Researcher: An aspartate sits on a helix, among isoleucines and a lysine, at this site on a betaproteobacterial DUF4410 domain-containing protein. The binder is a nanobody, and both chains are numbered sequentially.

Target: MKKNICLMLVMLLAVAGCETMPKQTKSALELQSIQSKEFETSKKVAFAAVLSVLQDVGYTVLSANLDTGLITAKSPTKAGFQLFVGQTMEDIKATAFIEEIVTNRAKVRINLVSSKETSSGHGMKGGYEMPIETPEIYQDIFAKVQQGIFVRKNTQ

Starting nanobody: QVQLVESGGGLVQAGGSLRLSCAASRRLSDNYAVAWFRQAPGKEREFVAKITLSTGSTTYGDSVKGRFTISRDNAEYLVYLQMDSLKPEDTAVYYCAASKSFLGFDSSGFYDYWGQGTQVTVSS

This is the structural model for those sequences.
Amino acid sequence: MKKNICLMLVMLLAVAGCETMPKQTKSALELQSIQSKEFETSKKVAFAAVLSVLQDVGYTVLSANLDTGLITAKSPTKAGFQLFVGQTMEDIKATAFIEEIVTNRAKVRINLVSSKETSSGHGMKGGYEMPIETPEIYQDIFAKVQQGIFVRKNTQ
Amino acid sequence: QVQLVESGGGLVQAGGSLRLSCAASRRLSDNYAVAWFRQAPGKEREFVAKITLSTGSTTYGDSVKGRFTISRDNAEYLVYLQMDSLKPEDTAVYYCAASKSFLGFDSSGFYDYWGQGTQVTVSS
Repeated sequence: MKKNICLMLVMLLAVAGCETMPKQTKSALELQSIQSKEFETSKKVAFAAVLSVLQDVGYTVLSANLDTGLITAKSPTKAGFQLFVGQTMEDIKATAFIEEIVTNRAKVRINLVSSKETSSGHGMKGGYEMPIETPEIYQDIFAKVQQGIFVRKNTQ
Repeated sequence: QVQLVESGGGLVQAGGSLRLSCAASRRLSDNYAVAWFRQAPGKEREFVAKITLSTGSTTYGDSVKGRFTISRDNAEYLVYLQMDSLKPEDTAVYYCAASKSFLGFDSSGFYDYWGQGTQVTVSS
């Protein structure tokens, strides 16, 4: 009886204590708020600007579909080694969704997920993915998108 | 092919201040971010601060927030780390790093160029 109680407590503590660092600290609504911005432009111009920004920062575009308004991209993969973990690979996966709310007003949402994969000496793979919750990163992206929109409107 | 050179390290008493400088061998484009990392003996490299060159936006590690300030010179390619209210636990080699993409802000693996480091020692 005491053994079963200890095992249940260990499992409960393991579940409660098995949080990876960093952990997500924002609600889904808060995260969506910092990841979204509206621009005074068409869907087509906003889509092109977002695509250009992702390429300018060195991301590889994996898919881009104007009709759905979806872009997927990833950063270059960075390989490393971490003692007691093994070989590591890190990248950032980006998903952008561009929709036209009304004529000449497009909404852009950009989801950034930091991804880390590990490979142990016995072939097992591990890892985690965490959304990037730093508002400044999204603000910096949107500043570049606005600049790209301005350029395209003034040269097209 | 960017070379980064740190300067301004040294010995300072606890509660004191230092300003580190990072000089780039050429002007960096707006897509770049510049960051400071630090590494104490036997510890992993720790993120200190980052500045995004296009916007001037700054981000800080939790252990230095409110005490350290990252900034850049006007149109020049100098980046500074002002370190105030220094503590013995701030003792480390401080590295300037630059990334071609500002998106990987606190992971050392996303920084493409590194300086040789400058020693900061805070005595108690």

How do they meet?

Modeller: Every structure and binding effect here is computed, not measured. The nanobody's CDR2 hydrogen-bonds to that aspartate, Asp140, and CDR1 to the target's Lys144. CDR3 covers the target's helical Val57, Ile137 and Ile141 and reaches a strand at Glu90 to Ile92.

Researcher: Would you keep the CDR2 variant with Thr52Ser and Ser54Ile?

Modeller: Keep it as the template; predicted binding improves greatly. Ser52 preserves the hydrogen bond to the target's Asp140. Ser54 only grazed Lys144, whereas Ile54 packs against both Asp140 and Lys144, and the binder's Asp30 gains a salt bridge to that lysine. The added packing plausibly helps, though the mutations arrive together.

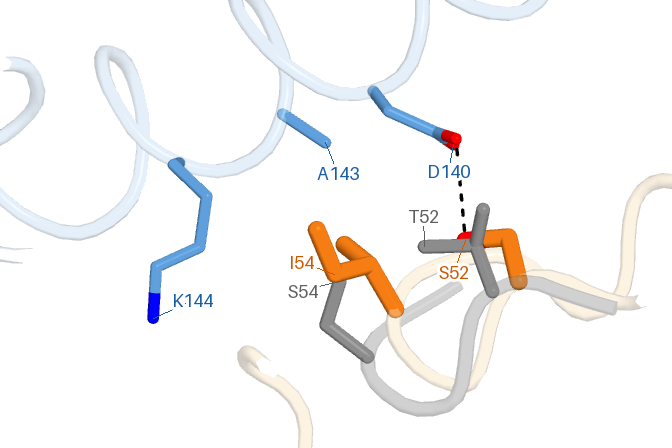
Thr52Ser and Ser54Ile near Asp140, Ala143 and Lys144, with old side chains gray, new ones orange and target residues blue. Here and below, any dashes link polar atoms that lie close in one sampled model; the text follows the consensus of the predictions, so the two can differ.

Researcher: Does Leu53Met, also in CDR2, bind more tightly than the template?

Modeller: Yes, it is predicted to, and it becomes the template. Neither side chain touches the target consistently, so contacts don't explain the gain.

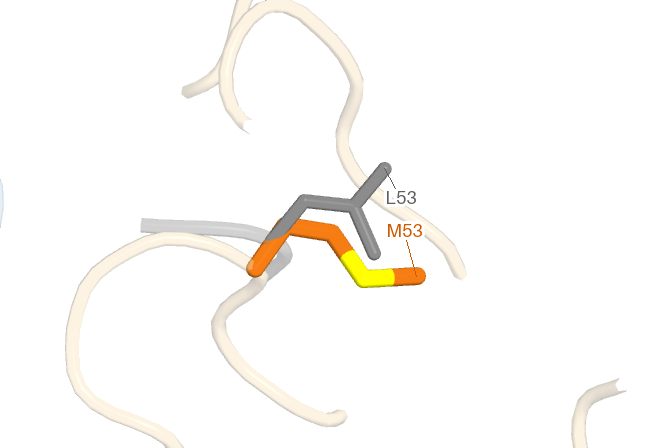
Leu53Met, with no target residue close enough to draw.

Researcher: Should I expect Phe105His with Ser107Ala, in CDR3, to boost binding?

Modeller: No, expect a steep decline, with no reliable pose. The template's Phe105 lies against the target's Ile92, Ile132 and Ile137, while Ser107 skims Glu90. Polar histidine may suit those isoleucines poorly, but either mutation could be responsible.

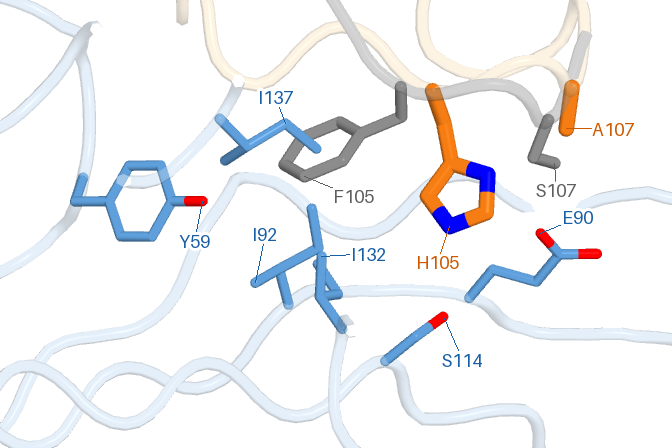
Phe105His and Ser107Ala near the target's Glu90, Ile92, Ile132 and Ile137.

Researcher: Keep or drop Leu103Gln with Phe105Met?

Modeller: Drop it; predicted binding suffers badly, and the pose is uncertain. Leu103 packed against the target's Val57 and Ile141. Glutamine brings polarity there while methionine removes the ring at 105, so both hydrophobic contacts may weaken.

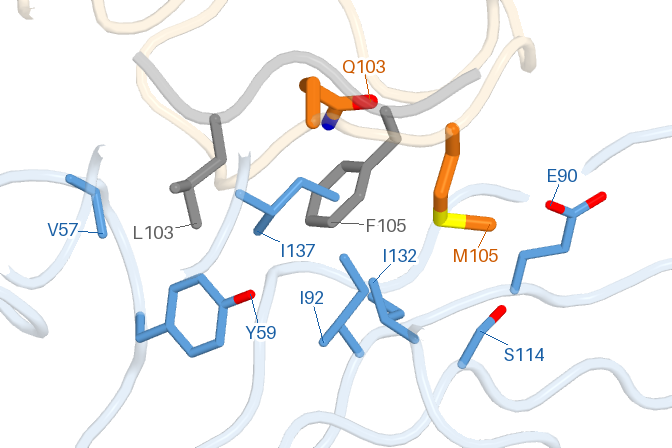
Leu103Gln and Phe105Met near the target's Val57, Tyr59, Ile92 and Ile137.

Researcher: Does Ser101Asp, in CDR3, tighten binding?

Modeller: No; modelled binding is much weaker. Serine brushed the target's Val57, and aspartate brushes Val57 and Tyr59. The binder's Leu103 shifts from Val57 to Tyr59, and its Asp30 loses the salt bridge. A charge beside this hydrophobic patch is probably costly.

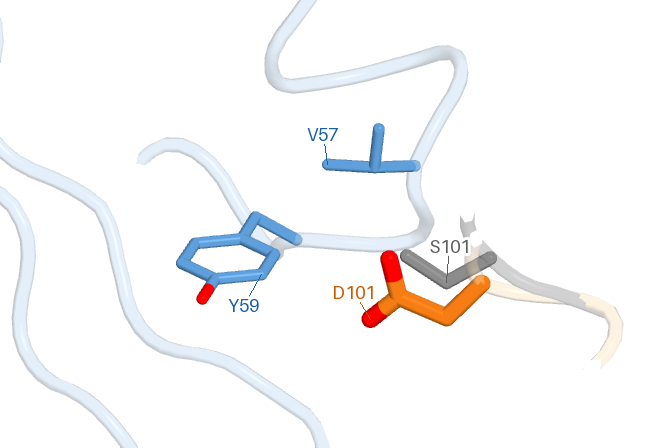
Ser101Asp beside the target's Val57 and Tyr59.

Researcher: Is a boost likely from Tyr111Ile, further along CDR3?

Modeller: No, expect a large drop, without a dependable pose. Tyr111 has no lasting target contact, so the interface offers no explanation. It may support the loop's shape.

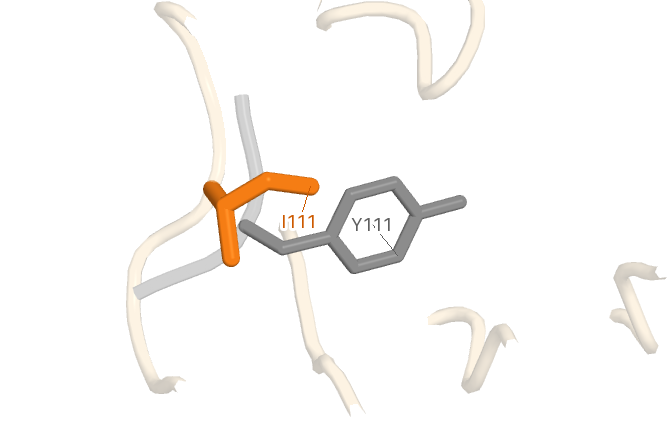
Tyr111Ile, with no target residue within drawing range.

Researcher: Would you keep Phe102Tyr with Phe105Leu?

Modeller: Drop it; computed binding falls sharply, and no pose is convincing. Phe102 nestles among the target's Val53, Val57, Asp140, Ile141 and Lys144. A hydroxyl may not fit there, and leucine may cover the isoleucines less well than Phe105, but the effects can't be separated.

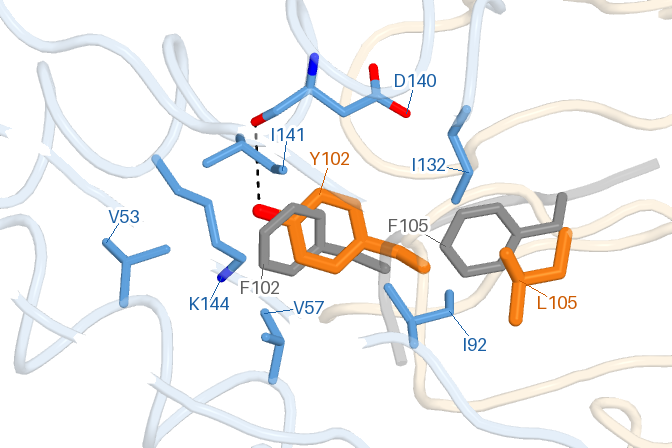
Phe102Tyr and Phe105Leu near the target's Val53, Val57, Ile92, Ile132 and Ile141.

Researcher: Does Gly104Ala, in the same loop, bind more tightly?

Modeller: Yes, in the prediction, so this is the new template. Both residues only graze the target's Ile137, but their neighbours shift: Leu103 trades the target's Val57 for Tyr59, and Phe105 trades Ile92 for Thr134. The binder's framework Glu44 meets Gln82, while its Ser57 stops packing on Glu136. A small methyl group may steady the loop.

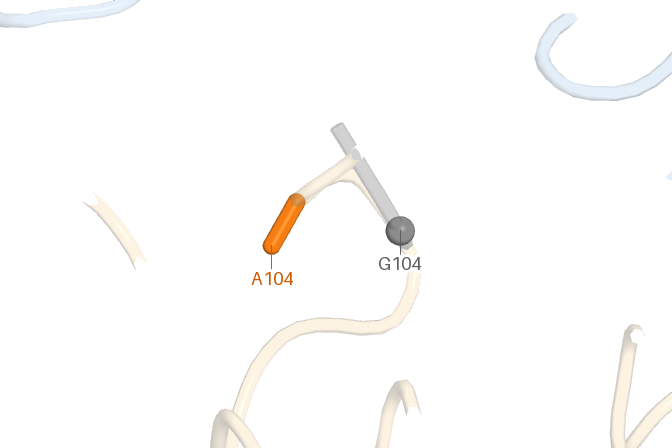
Gly104Ala, with the old binder laid onto the new pose and no target residue close enough to draw.

Researcher: Should Asn31Asp in CDR1, with Ser52Asp, boost binding?

Modeller: No, expect a severe decline, with no trustworthy pose. Asn31 hydrogen-bonded to the target's Lys144, and Ser52 to Asp140. Repulsion between Asp52 and Asp140 is a reasonable suspect, though Asn31Asp may contribute.

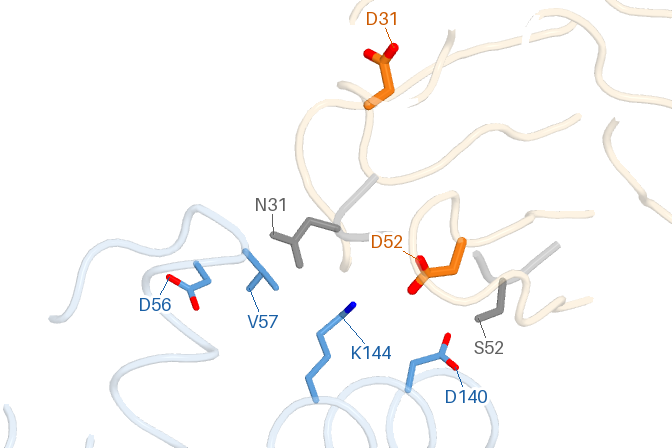
Asn31Asp and Ser52Asp near the target's Asp56, Val57, Asp140 and Lys144.

Researcher: Keep or drop Phe105Asp?

Modeller: Drop it; predicted binding suffers greatly. The ring packed against the target's Thr134 and Ile137. Aspartate hydrogen-bonds to Thr134 and still touches Ile137, but the binder's Phe102 loses Val53. The hydrogen bond apparently cannot repay swapping a broad nonpolar surface for a charge.

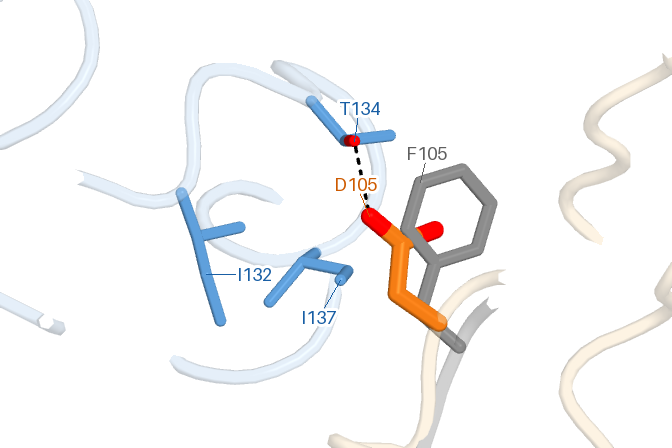
Phe105Asp beside the target's Ile132, Thr134 and Ile137.

Researcher: Does Ser57Ile in CDR2, with Phe110Asp in CDR3, bind more tightly?

Modeller: No; it is modelled as far weaker. Position 57 stays peripheral, near the target's Glu136. Phe110 covered the target's Lys78, Glu90, Asp91 and Ile92, whereas aspartate barely reaches Lys78. The binder's Thr55 and Ser107 lose hydrogen bonds, although its Lys50 gains a salt bridge to Asp140. Replacing a ring with an acid near acidic residues probably hurts, but that mutation isn't isolated.

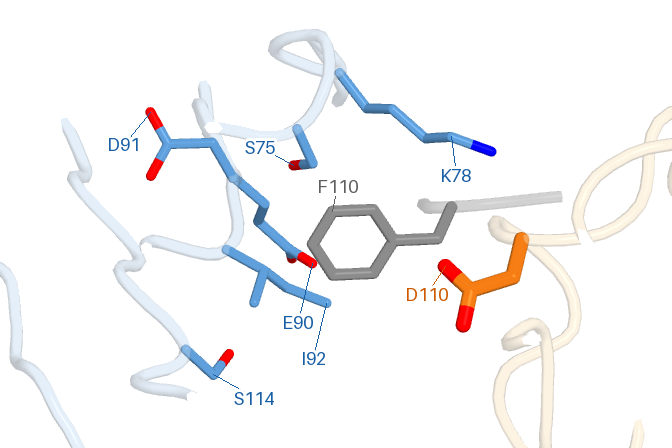
Phe110Asp near the target's Lys78, Glu90, Asp91 and Ile92.

Researcher: Should I expect a boost from Ile54Lys with Ala104Phe?

Modeller: No, expect a large loss and no settled pose. Ile54 packed on the target's Asp140 and Lys144, and Ala104 skimmed Ile137. The new lysine could repel Lys144, or the ring could crowd the loop.

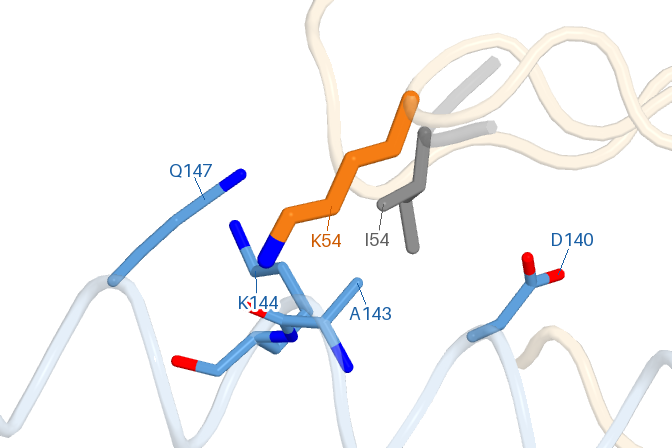
Ile54Lys, laid onto the earlier design's pose, near the target's Asp140, Ala143, Lys144 and Gln147.

Researcher: Would you keep Phe102Val?

Modeller: Drop it; computed binding is much worse. Valine loses the target's Val53 and Ile141 and only brushes Val57, Asp140 and Lys144. It seems too short to fill the ring's space.

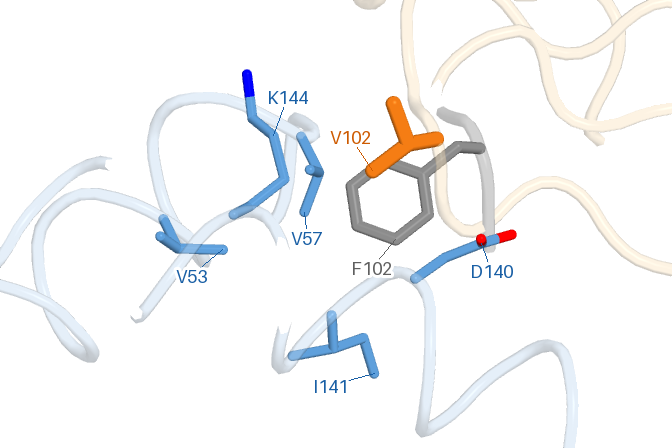
Phe102Val among the target's Val53, Val57, Asp140, Ile141 and Lys144.

Researcher: Does Thr58Tyr in CDR2, with Gly109Ser in CDR3, tighten binding?

Modeller: No, predicted binding is essentially unchanged, so the template stays. Tyrosine, like threonine, just grazes the target's Glu136. Ser109 hydrogen-bonds to Glu90, which glycine hardly touched, but that bond may gain little over bonding with water.

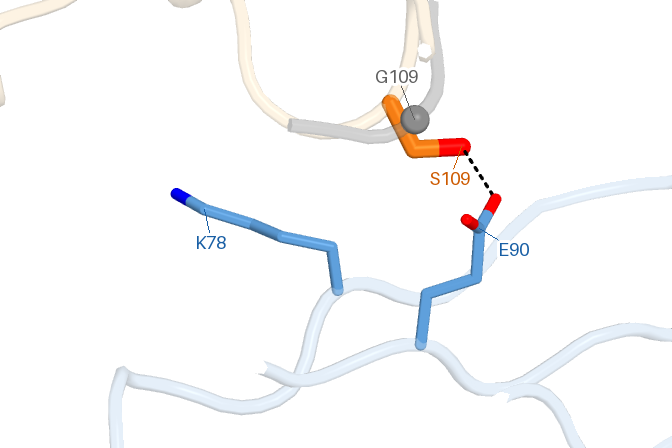
Gly109Ser beside the target's Lys78 and Glu90.

Researcher: Is Ile54Gln likely to boost binding?

Modeller: No, expect a steep decline. Glutamine still packs against the target's Lys144 and adds a hydrogen bond to Gln147, but gives up Asp140, and the binder's Phe102 loses Val53. Nonpolar packing appears more valuable here than another polar bond.

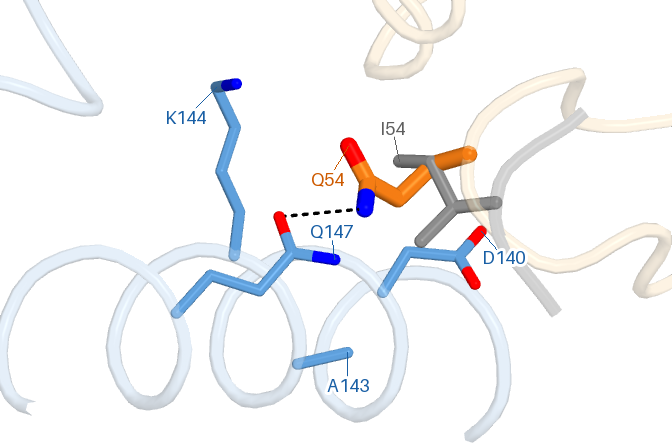
Ile54Gln near the target's Asp140, Ala143, Lys144 and Gln147.

Researcher: Keep or drop Thr55Phe, next door?

Modeller: Drop it; predicted binding suffers heavily, with no credible pose. Threonine's hydroxyl bonded to the target's Asp140. Phenylalanine cannot do that, and may crowd the helix.

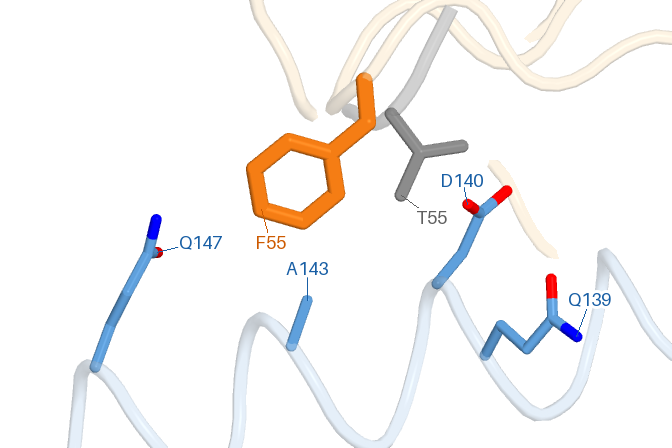
Thr55Phe near the target's Gln139, Asp140, Ala143 and Gln147.

Researcher: Does Phe102Ile bind more tightly?

Modeller: No; modelled binding is far weaker. Isoleucine keeps most of the ring's partners but misses the target's Val53. The binder's Asp30 and Asp112 lose their salt bridges, and its Phe105 loses Thr134. As with valine, hydrophobicity seems insufficient without the ring's reach and shape.

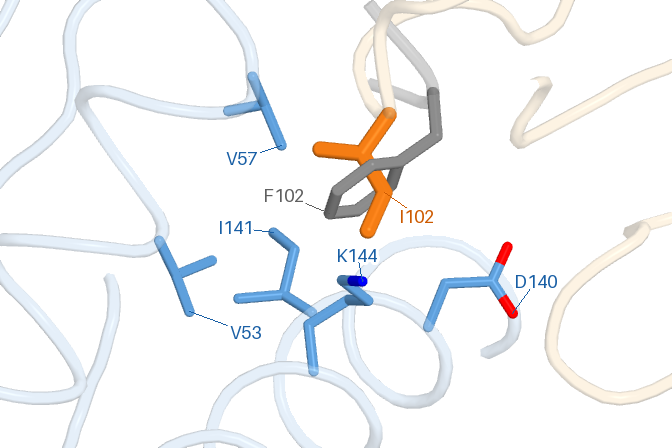
Phe102Ile among the target's Val53, Val57, Asp140, Ile141 and Lys144.

Researcher: Which design comes out best overall?

Modeller: The one carrying Thr52Ser, Leu53Met, Ser54Ile and Gly104Ala. Its interface is confidently modelled, and it is predicted to bind far better than the start.

Final nanobody: QVQLVESGGGLVQAGGSLRLSCAASRRLSDNYAVAWFRQAPGKEREFVAKISMITGSTTYGDSVKGRFTISRDNAEYLVYLQMDSLKPEDTAVYYCAASKSFLAFDSSGFYDYWGQGTQVTVSS

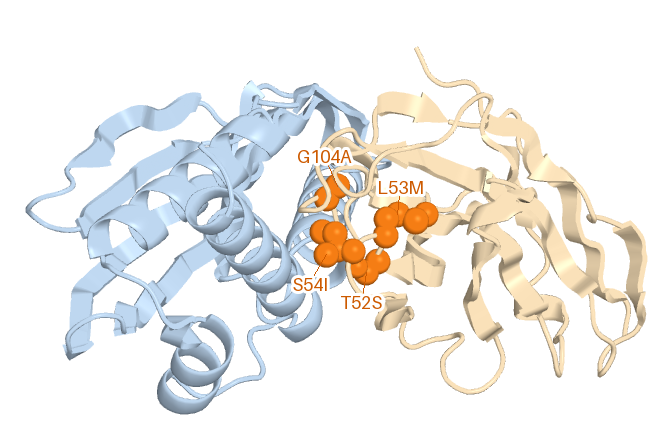
The final complex, with the target pale blue, the binder pale orange and side chains that differ from the start as orange spheres.

Researcher: What does this target want from a binder?

Modeller: The predictions favor a hydrophobic CDR3: Phe102 between the target's Val53, Val57 and Ile141, Leu103 against Tyr59 and Ile141, Phe105 on Thr134 and Ile137, and Phe110 across Lys78 and Glu90 to Ile92. Single mutations support the rings at 102 and 105, while evidence for 103 and 110 comes from paired changes.

Around the target's Asp140, they favor small hydroxyl side chains at binder positions 52 and 55 and nonpolar Ile54. The binder's Asp30 and Asn31 engage Lys144, its Ser107 bonds to Glu90, and its Asp112 pairs with Lys78. Met53, Ala104 and Tyr111 are preferred despite little direct contact.

They argue against shrinking Phe102, placing acids at 101 or 105, adding a bulky ring at 55, and trading hydrophobic packing for a hydrogen bond.